A phenylalanine set in a loop, directly after an aspartate, marked one side of the modelled site on the target, a DUF1292 domain-containing protein from Bacillaceae. Much of the remaining site was helical and mixed acidic with nonpolar side chains. The binder was an antibody Fv. All structures and binding effects were computed rather than measured.

Target sequence: MKNHRYLLKDDFQAEDLAEDLKVQLEVNRFDNYTITPVASRNELIVQVPDAAGDLEDTVDQFMVDYHKGKMLE

Starting Fv: VH: QVQLVQSGAEVKKPGASVKVSCKASGYTFTTGLMHWVRQAPGQGLEWMGRIIIRSSKAKYAPRLQDRVTMTRDTSTSTVYMELSSLRSEDTAVYYCARGVNGSELYWGQGTTVTVSS VL: DVVMTQSPLSLPVTLGQPASISCKSSQSLLYSEKYTLLNWFQQRPGQSPRRLIYWASNRASGVPDRFSGSGSGTDFTLKISRVEAEDVGVYYCMQTIELPYTFGQGTRLEIK

Structure prediction before any mutation:
Amino acid sequence: MKNHRYLLKDDFQAEDLAEDLKVQLEVNRFDNYTITPVASRNELIVQVPDAAGDLEDTVDQFMVDYHKGKMLE
Amino acid sequence: QVQLVQSGAEVKKPGASVKVSCKASGYTFTTGLMHWVRQAPGQGLEWMGRIIIRSSKAKYAPRLQDRVTMTRDTSTSTVYMELSSLRSEDTAVYYCARGVNGSELYWGQGTTVTVSS
Amino acid sequence: DVVMTQSPLSLPVTLGQPASISCKSSQSLLYSEKYTLLNWFQQRPGQSPRRLIYWASNRASGVPDRFSGSGSGTDFTLKISRVEAEDVGVYYCMQTIELPYTFGQGTRLEIK
């Protein structure tokens, strides 16, 4: 499992974006992921399987409008 | 299959207001952002602002901040842009657009607003 | 505000020949050492704008591979390897690193 940690732009709320991303991934029929909002740091953490390229790309494309930094952990 | 369909052309007098609608279909409306961009005749593109659909919170270009309002109606999947205190220089085509970063971006067909005395 | 400067503003091109459009930003568009928040749009006569390139060099879905973007930091280029008649229109670069988002002035591409 890999952790994609996104630092959100100031005008977005982590819990709201977690819900939006969950909808996007369900519509695209992805599974085997975890989305964790971290309100105190205004971050979104997405855990994905190590070999989940399409899922990772979909998350990255969704998040590009909302984050000001990304770290893979 | 994503579509953004805007309201029809408007002719207004200086000092009036205009409210342009943008009806979305083909995706989950409550997610994401909607942007508004305008283009005066023979001119380039100007970003006006954007609204977060889920929260209805908006941010506007500073030049327009005290005259522009963006709202949405989730029951009709429609976003609105209202520009008040119209001037002749507000004559433009107004576009709604979904997504401005990443791979997916869709534009409405544009709404012509003409401000003339 | 981030100022986006395009050159040339008018670009007559012979059909089948390459075209190149420059865009310069007043500050770096590099975000978190990885993403360059620069877009290229095409607007054909009488149509809504269409995105060609995002993140400086990524082609949007359905965009022919004759379009390519390059550059980083403050200097960017859109290239068309072989201009076709359907490429006539105005091309805009746009930054999304900070609000308000801003466009270049546009480059009008015409077939001569």

Residues were numbered sequentially along each chain. Initially, heavy L33 and I52 lay against that phenylalanine, target F12, while heavy R50 and R54 formed salt bridges with target D11 and D20, respectively. The light chain met target V64 and H67 to G69. Each mutant was made from, and compared with, the parent sequence, meaning the best design up to that point. Mutations were carried forward only where stated.

## Mutant 1: light L99E

Light L99, in CDR-L3, had no consistent contact with the target. According to the prediction, L99E probably made no difference to binding. The glutamate also found no partner, which may explain its tolerance, although light Y35 lost contact with target H67.

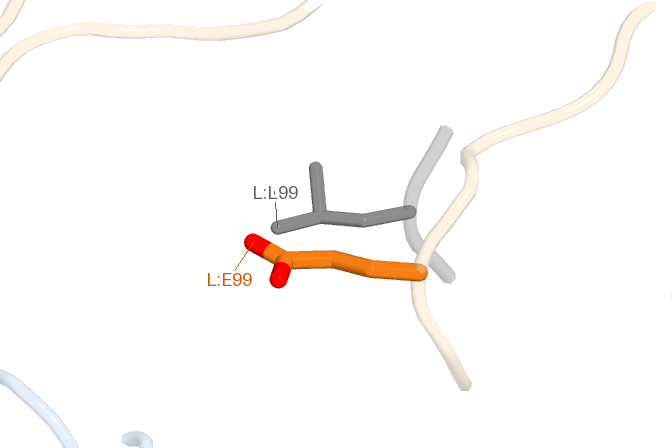
Light L99E (old side chain gray, new orange), with no target residue, otherwise blue, near enough to be drawn. Dashes in these pictures mark polar contacts in a single prediction; a bond that most other predictions lack is treated as absent in the text.

## Mutant 2: heavy T31N and G32Y

In CDR-H1, heavy T31 rested against target D20 and V23, and heavy G32 grazed target D20 and Y66. Due to T31N and G32Y, the predicted interaction was undermined. No reliable pose emerged. A tyrosine may have been too bulky for the glycine's place, but the mutations were not separated.

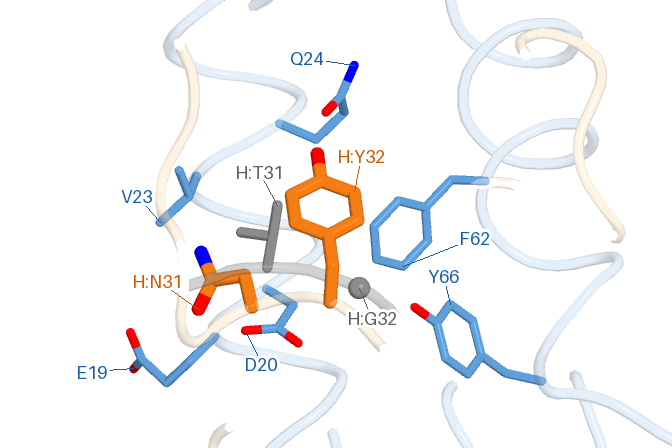
Heavy T31N and G32Y superimposed on the parent pose, near target D20, V23, Q24 and Y66.

## Mutant 3: heavy T30I and light S32R

Heavy T30 (CDR-H1) lay at the fringe of target D20, and light S32 (CDR-L1) skimmed target K68, G69 and K70. Carrying T30I and S32R, the Fv was predicted to bind less readily. It could not be placed with confidence, so repulsion between the arginine and the target lysines remained a conjecture.

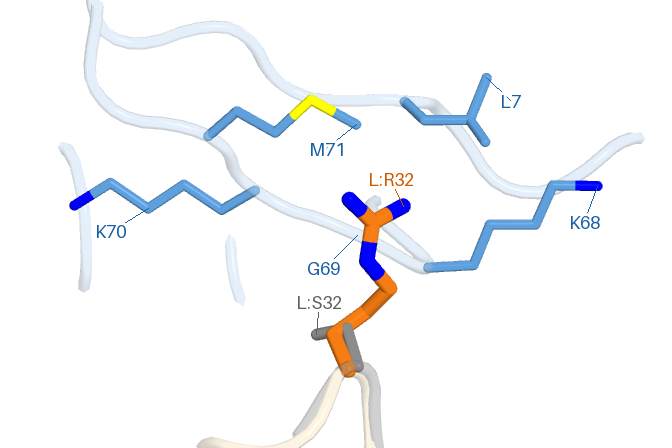
Light S32R superimposed on the parent pose, near target K68, G69 and K70.

## Mutant 4: heavy G32F and light Y101R

Heavy G32 made marginal contact with target D20 and Y66, as did light Y101 (CDR-L3) with target K9. G32F and Y101R probably impaired binding, as modelled. The pose was uncertain. Crowding by the new ring or a positive charge beside target K9 could each have contributed.

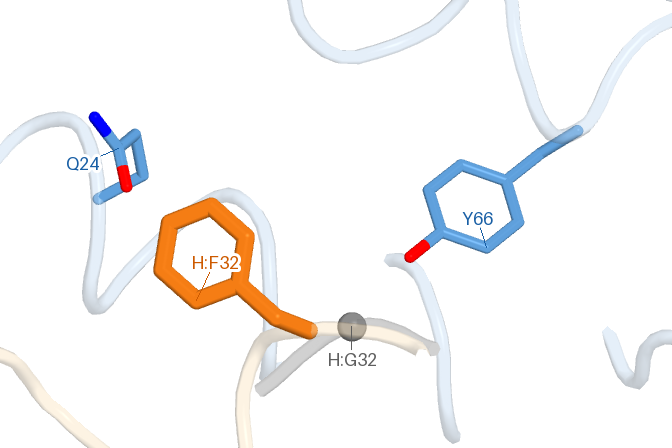
Heavy G32F superimposed on the parent pose, near target Q24 and Y66.

## Mutant 5: heavy K59N

Heavy K59, in CDR-H2, lay against target D11. Due to K59N, the computed interaction was weakened, and no dependable pose remained. In this parent sequence, a long, positive side chain may have helped to position the Fv at the aspartate.

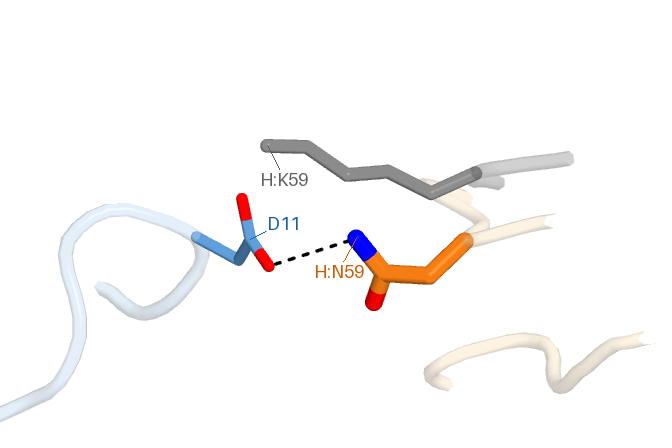
Heavy K59N beside target D11.

## Mutant 6: light Y31L

Light Y31, in CDR-L1, leaned on target H67 and K68 and hydrogen-bonded to the target backbone from H67 to G69. With Y31L, the Fv was predicted to bind far more readily, and this mutant became the parent sequence.

The leucine gave up the hydrogen bonds and settled against target V64 and H67. Light Y35 moved from target H67 to V64, light L37 joined it there, and heavy R50 reached target F12. Light K34 also left the like charge of target K70. The smaller, nonpolar side chain apparently let CDR-L1 gather around the valine, forming a hydrophobic cluster worth more than the lost hydrogen bonds.

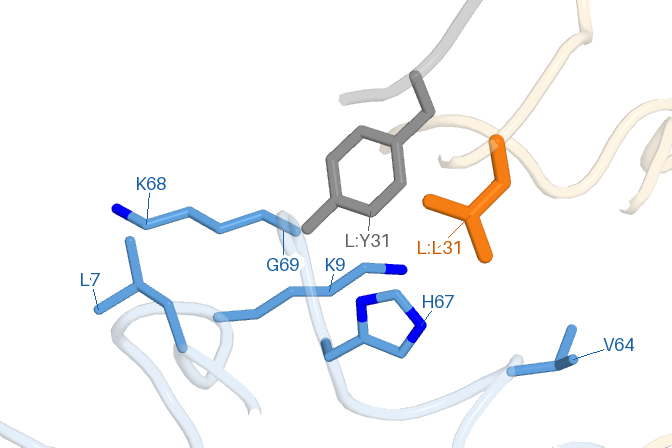
Light Y31L with target V64, H67, K68 and G69.

## Mutant 7: light A56V and L99E

Light A56 (CDR-L2) had no persistent target contact, and light L99 now brushed target D11. A56V and L99E probably improved binding, by the prediction, and both entered the parent sequence.

Light V56 remained out of contact, and light E99 sat near the like charge of target D11, normally an unfavorable arrangement. Elsewhere, salt bridges formed between heavy K59 and target D11 and between light K34 and target D57, while light Y35 lost a hydrogen bond to target D60. The gain therefore seemed indirect, and neither mutation was tested alone in this background.

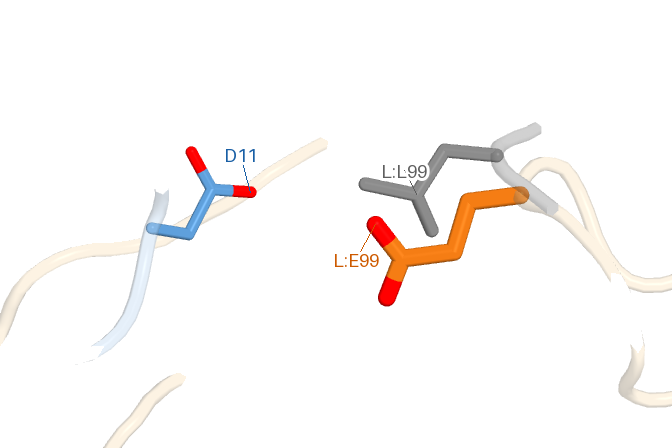
Light L99E beside target D11.

## Mutant 8: light Y35W and E99M

Light Y35 (CDR-L1) lay across target D60, Q61 and V64, and light E99 was near target D11. Due to Y35W and E99M, the modelled interaction was severely undermined. The tryptophan met target H67 and K70 instead, the methionine hardly reached target D11, and light L31 lost target V64. The larger ring may have disrupted the cluster around the valine, although E99M could have shared the blame.

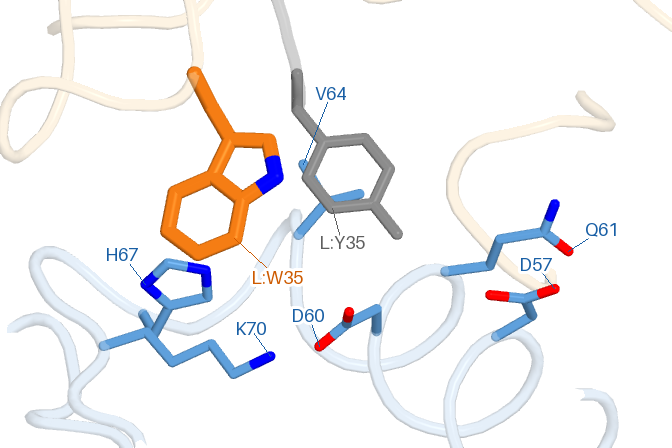
Light Y35W with target D60, Q61, V64, H67 and K70.

## Mutant 9: heavy G32Y and light I97W

The backbone of heavy G32 now hydrogen-bonded to target D20, and light I97 (CDR-L3) grazed target K9. Bearing G32Y and I97W, the Fv was expected to bind far less readily. The tyrosine contacted and hydrogen-bonded to target Q24, while the tryptophan had no stable partner. The pose shifted, and light Y35 lost target Q61 and V64. Making room for the tyrosine may have displaced the Fv, though its effect was not isolated.

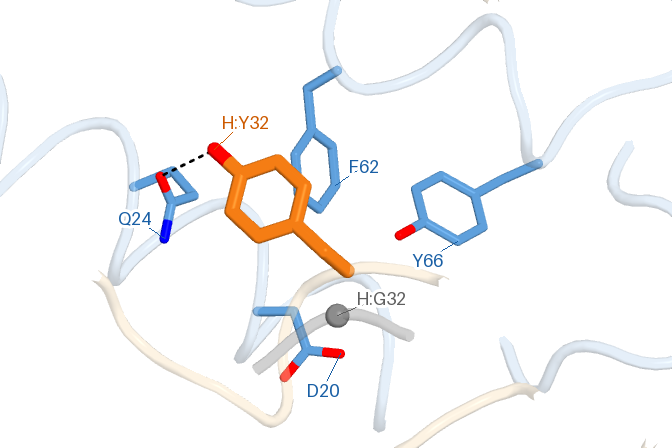
Heavy G32Y with target D20, Q24, F62 and Y66.

## Mutant 10: heavy T31S and light L31V

Heavy T31 touched target D20 and V23, and light L31 touched target V64 and H67. In the prediction, T31S and L31V probably impaired binding, and by a wide margin. The serine kept only target D20, the valine merely skimmed target K68, and heavy T28 lost target V23. Each mutation removed just one carbon, suggesting that nonpolar contact with the target valines depended closely on reach and shape.

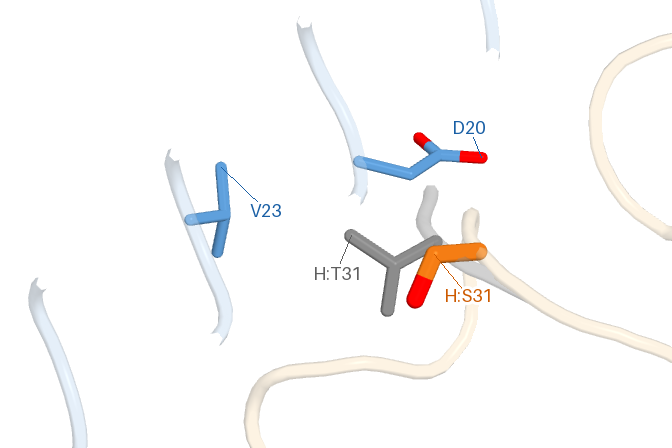
Heavy T31S with target D20 and V23.

## Mutant 11: heavy G32L and R54L

Target D20 was held by the backbone of heavy G32 and by a salt bridge from heavy R54 (CDR-H2), which also lay along target D16 and E19. Due to G32L and R54L, the predicted interaction was greatly weakened. In a shifted pose, heavy L32 only brushed target Y66, heavy L54 kept just target D16, and heavy T28 and T31 left target V23. Added bulk and the loss of a positive charge facing an acidic helix were both plausible causes.

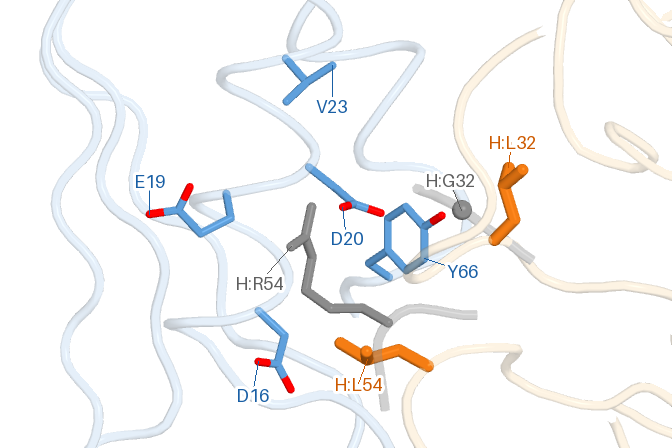
Heavy R54L and G32L with target D16, E19, D20, V23 and Y66.

## Mutant 12: heavy G32N

Heavy G32, whose backbone bonded to target D20, was here mutated alone. With G32N, the Fv was predicted to bind less readily. The asparagine lost that hydrogen bond and scarcely touched target Y66. Heavy T28 and T31 parted from target V23, and heavy R54 from target E19. Even a modest side chain seemed to keep CDR-H1 from seating against the helix.

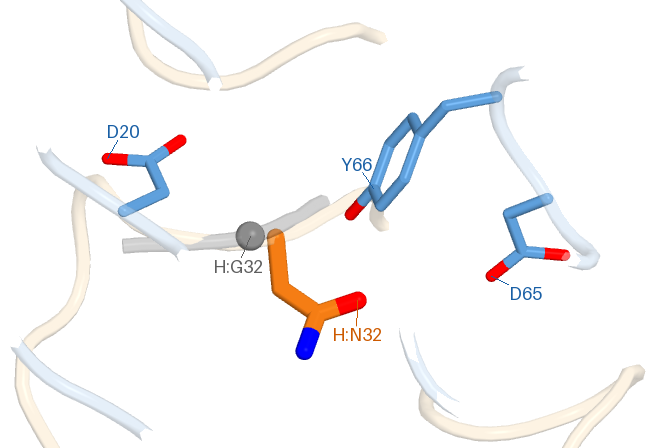
Heavy G32N with target D20, D65 and Y66.

## Mutant 13: light K34G

Light K34, in CDR-L1, formed salt bridges with target D57 and D60. K34G probably impaired binding, as computed. The glycine made no lasting contact, and the heavy chain lost the G32 hydrogen bond to target D20 and the K59 salt bridge to target D11. The lysine's pairing with the acidic patch may thus have steadied both chains.

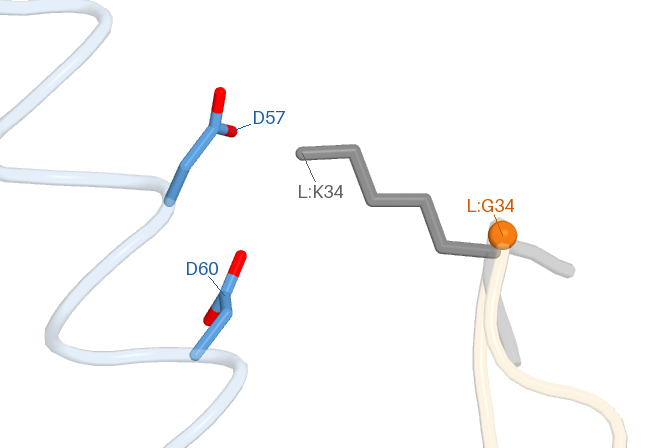
Light K34G with target D57 and D60.

## Mutant 14: heavy K59N

In this parent sequence, heavy K59 formed a salt bridge with target D11. After K59N, the predicted interaction was essentially undisturbed. The asparagine hardly reached target D11, but heavy K57 took over the salt bridge and heavy R50 pressed against the aspartate. This compensation may explain the difference from mutant 5.

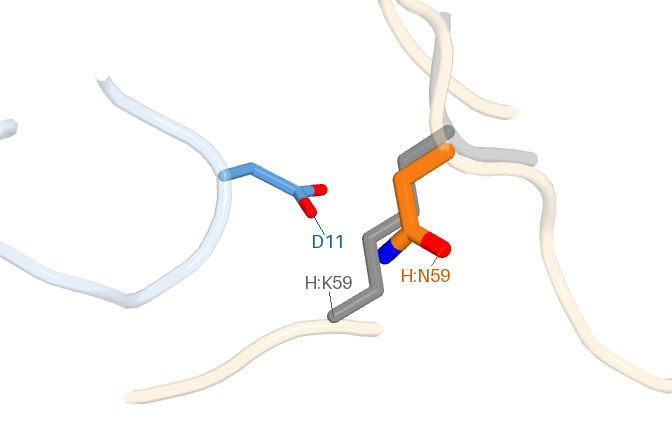
Heavy K59N with target D11.

## Mutant 15: heavy N101D

Heavy N101, in CDR-H3, made glancing contact with target Q24, Q61 and F62. Carrying N101D, the Fv was expected to bind much as before. The aspartate grazed only target Q61, and the position seemed too loosely engaged for the added charge to matter.

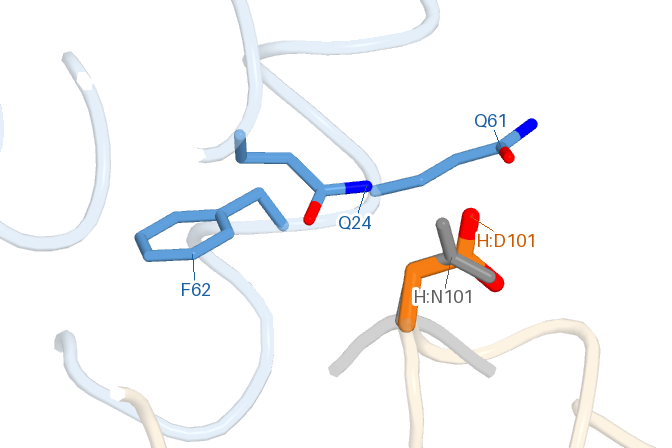
Heavy N101D with target Q24, Q61 and F62.

## Mutant 16: heavy T28N

Heavy T28, in CDR-H1, rested on target V23. T28N probably made no difference to modelled binding. The asparagine kept the contact, suggesting that either small polar side chain could supply it.

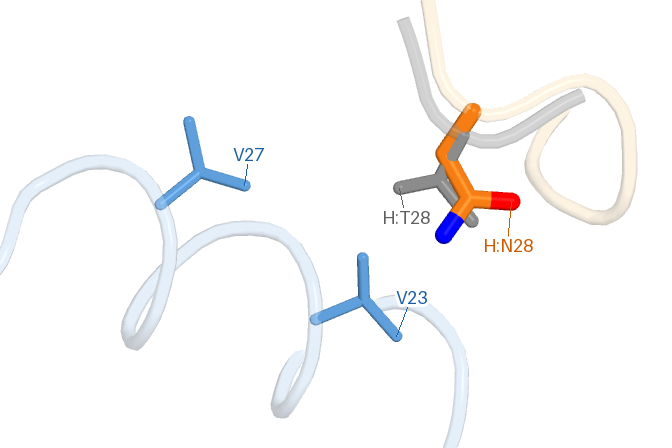
Heavy T28N with target V23 and V27.

## Mutant 17: heavy L33P

Heavy L33, in CDR-H1, nestled against target F12 and Y66. Due to L33P, the computed interaction was undermined. The proline lost target F12 and only skimmed target D65 and Y66. It presumably lacked the reach to span both aromatic residues, and may also have constrained the loop.

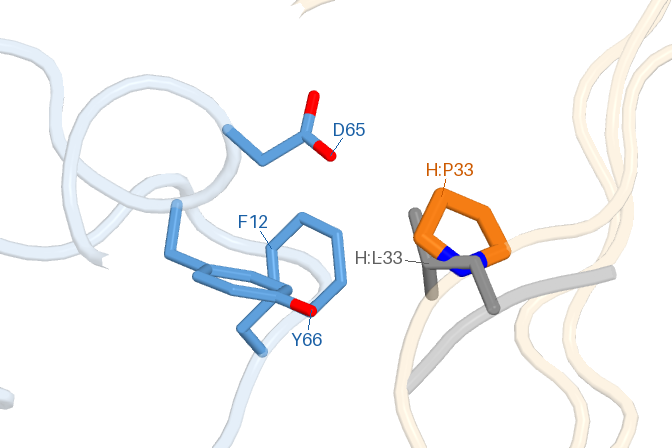
Heavy L33P with target F12, D65 and Y66.

## Mutant 18: light L31Y and E99I

Light L31 lay against target V64 and H67, and light E99 sat close to target D11. With L31Y and E99I, the Fv was predicted to bind far less readily. The tyrosine touched target K9 and regained hydrogen bonds to the backbone of target H67 and K68, but neither it nor light L37 contacted target V64. The isoleucine found no partner. This resembled mutant 6 in reverse, although a contribution from E99I could not be excluded.

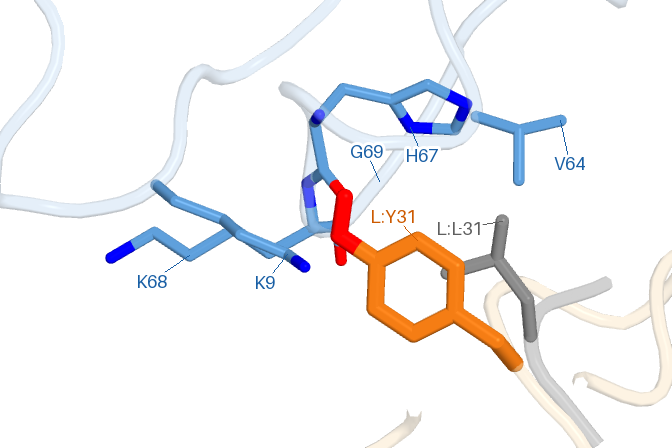
Light L31Y with target K9, V64, H67 and K68.

## Final design and target preferences

The best design was mutant 7, which carried light Y31L, A56V and L99E. Its interface was modelled with confidence, and its predicted binding far exceeded that of the starting Fv.

Final Fv: VH: QVQLVQSGAEVKKPGASVKVSCKASGYTFTTGLMHWVRQAPGQGLEWMGRIIIRSSKAKYAPRLQDRVTMTRDTSTSTVYMELSSLRSEDTAVYYCARGVNGSELYWGQGTTVTVSS VL: DVVMTQSPLSLPVTLGQPASISCKSSQSLLLSEKYTLLNWFQQRPGQSPRRLIYWVSNRASGVPDRFSGSGSGTDFTLKISRVEAEDVGVYYCMQTIEEPYTFGQGTRLEIK

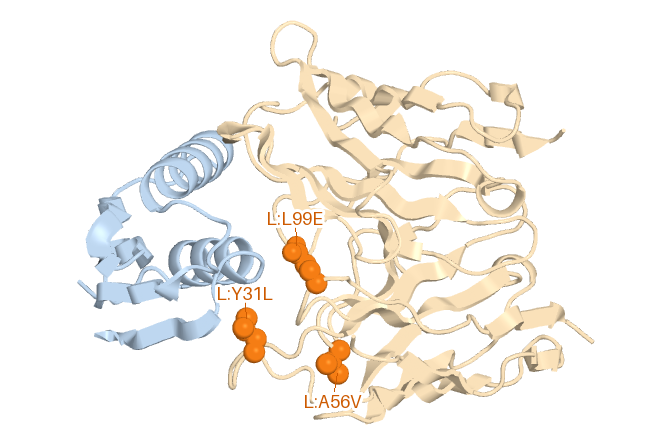
The final complex, with the target pale blue, the binder pale orange and side chains that differ from the start as orange spheres.

The predictions favored nonpolar contacts flanked by positive charges. Light L31, Y35, L37 and W55 surrounded target V64, with leucine at light 31 giving the clearest gain. Heavy L33 and I52 covered target F12, heavy V100 met target F62, and heavy T28 and T31 lay on target V23. Basic side chains matched the acidic patches: light K34 at target D57 and D60, heavy R54 at target D20, and heavy R50 and K59 at target D11. Glycine was preferred at heavy 32, where the backbone bonded to target D20.

Heavy T28N and N101D were tolerated, as was heavy K59N when another lysine stood in. The predictions disfavored every side chain tried at heavy 32, proline at heavy 33, tyrosine at light 31 and glycine at light 34. On the weaker evidence of paired mutations, they also argued against shortening residue 31 of either chain, enlarging light Y35 or removing the charge of heavy R54.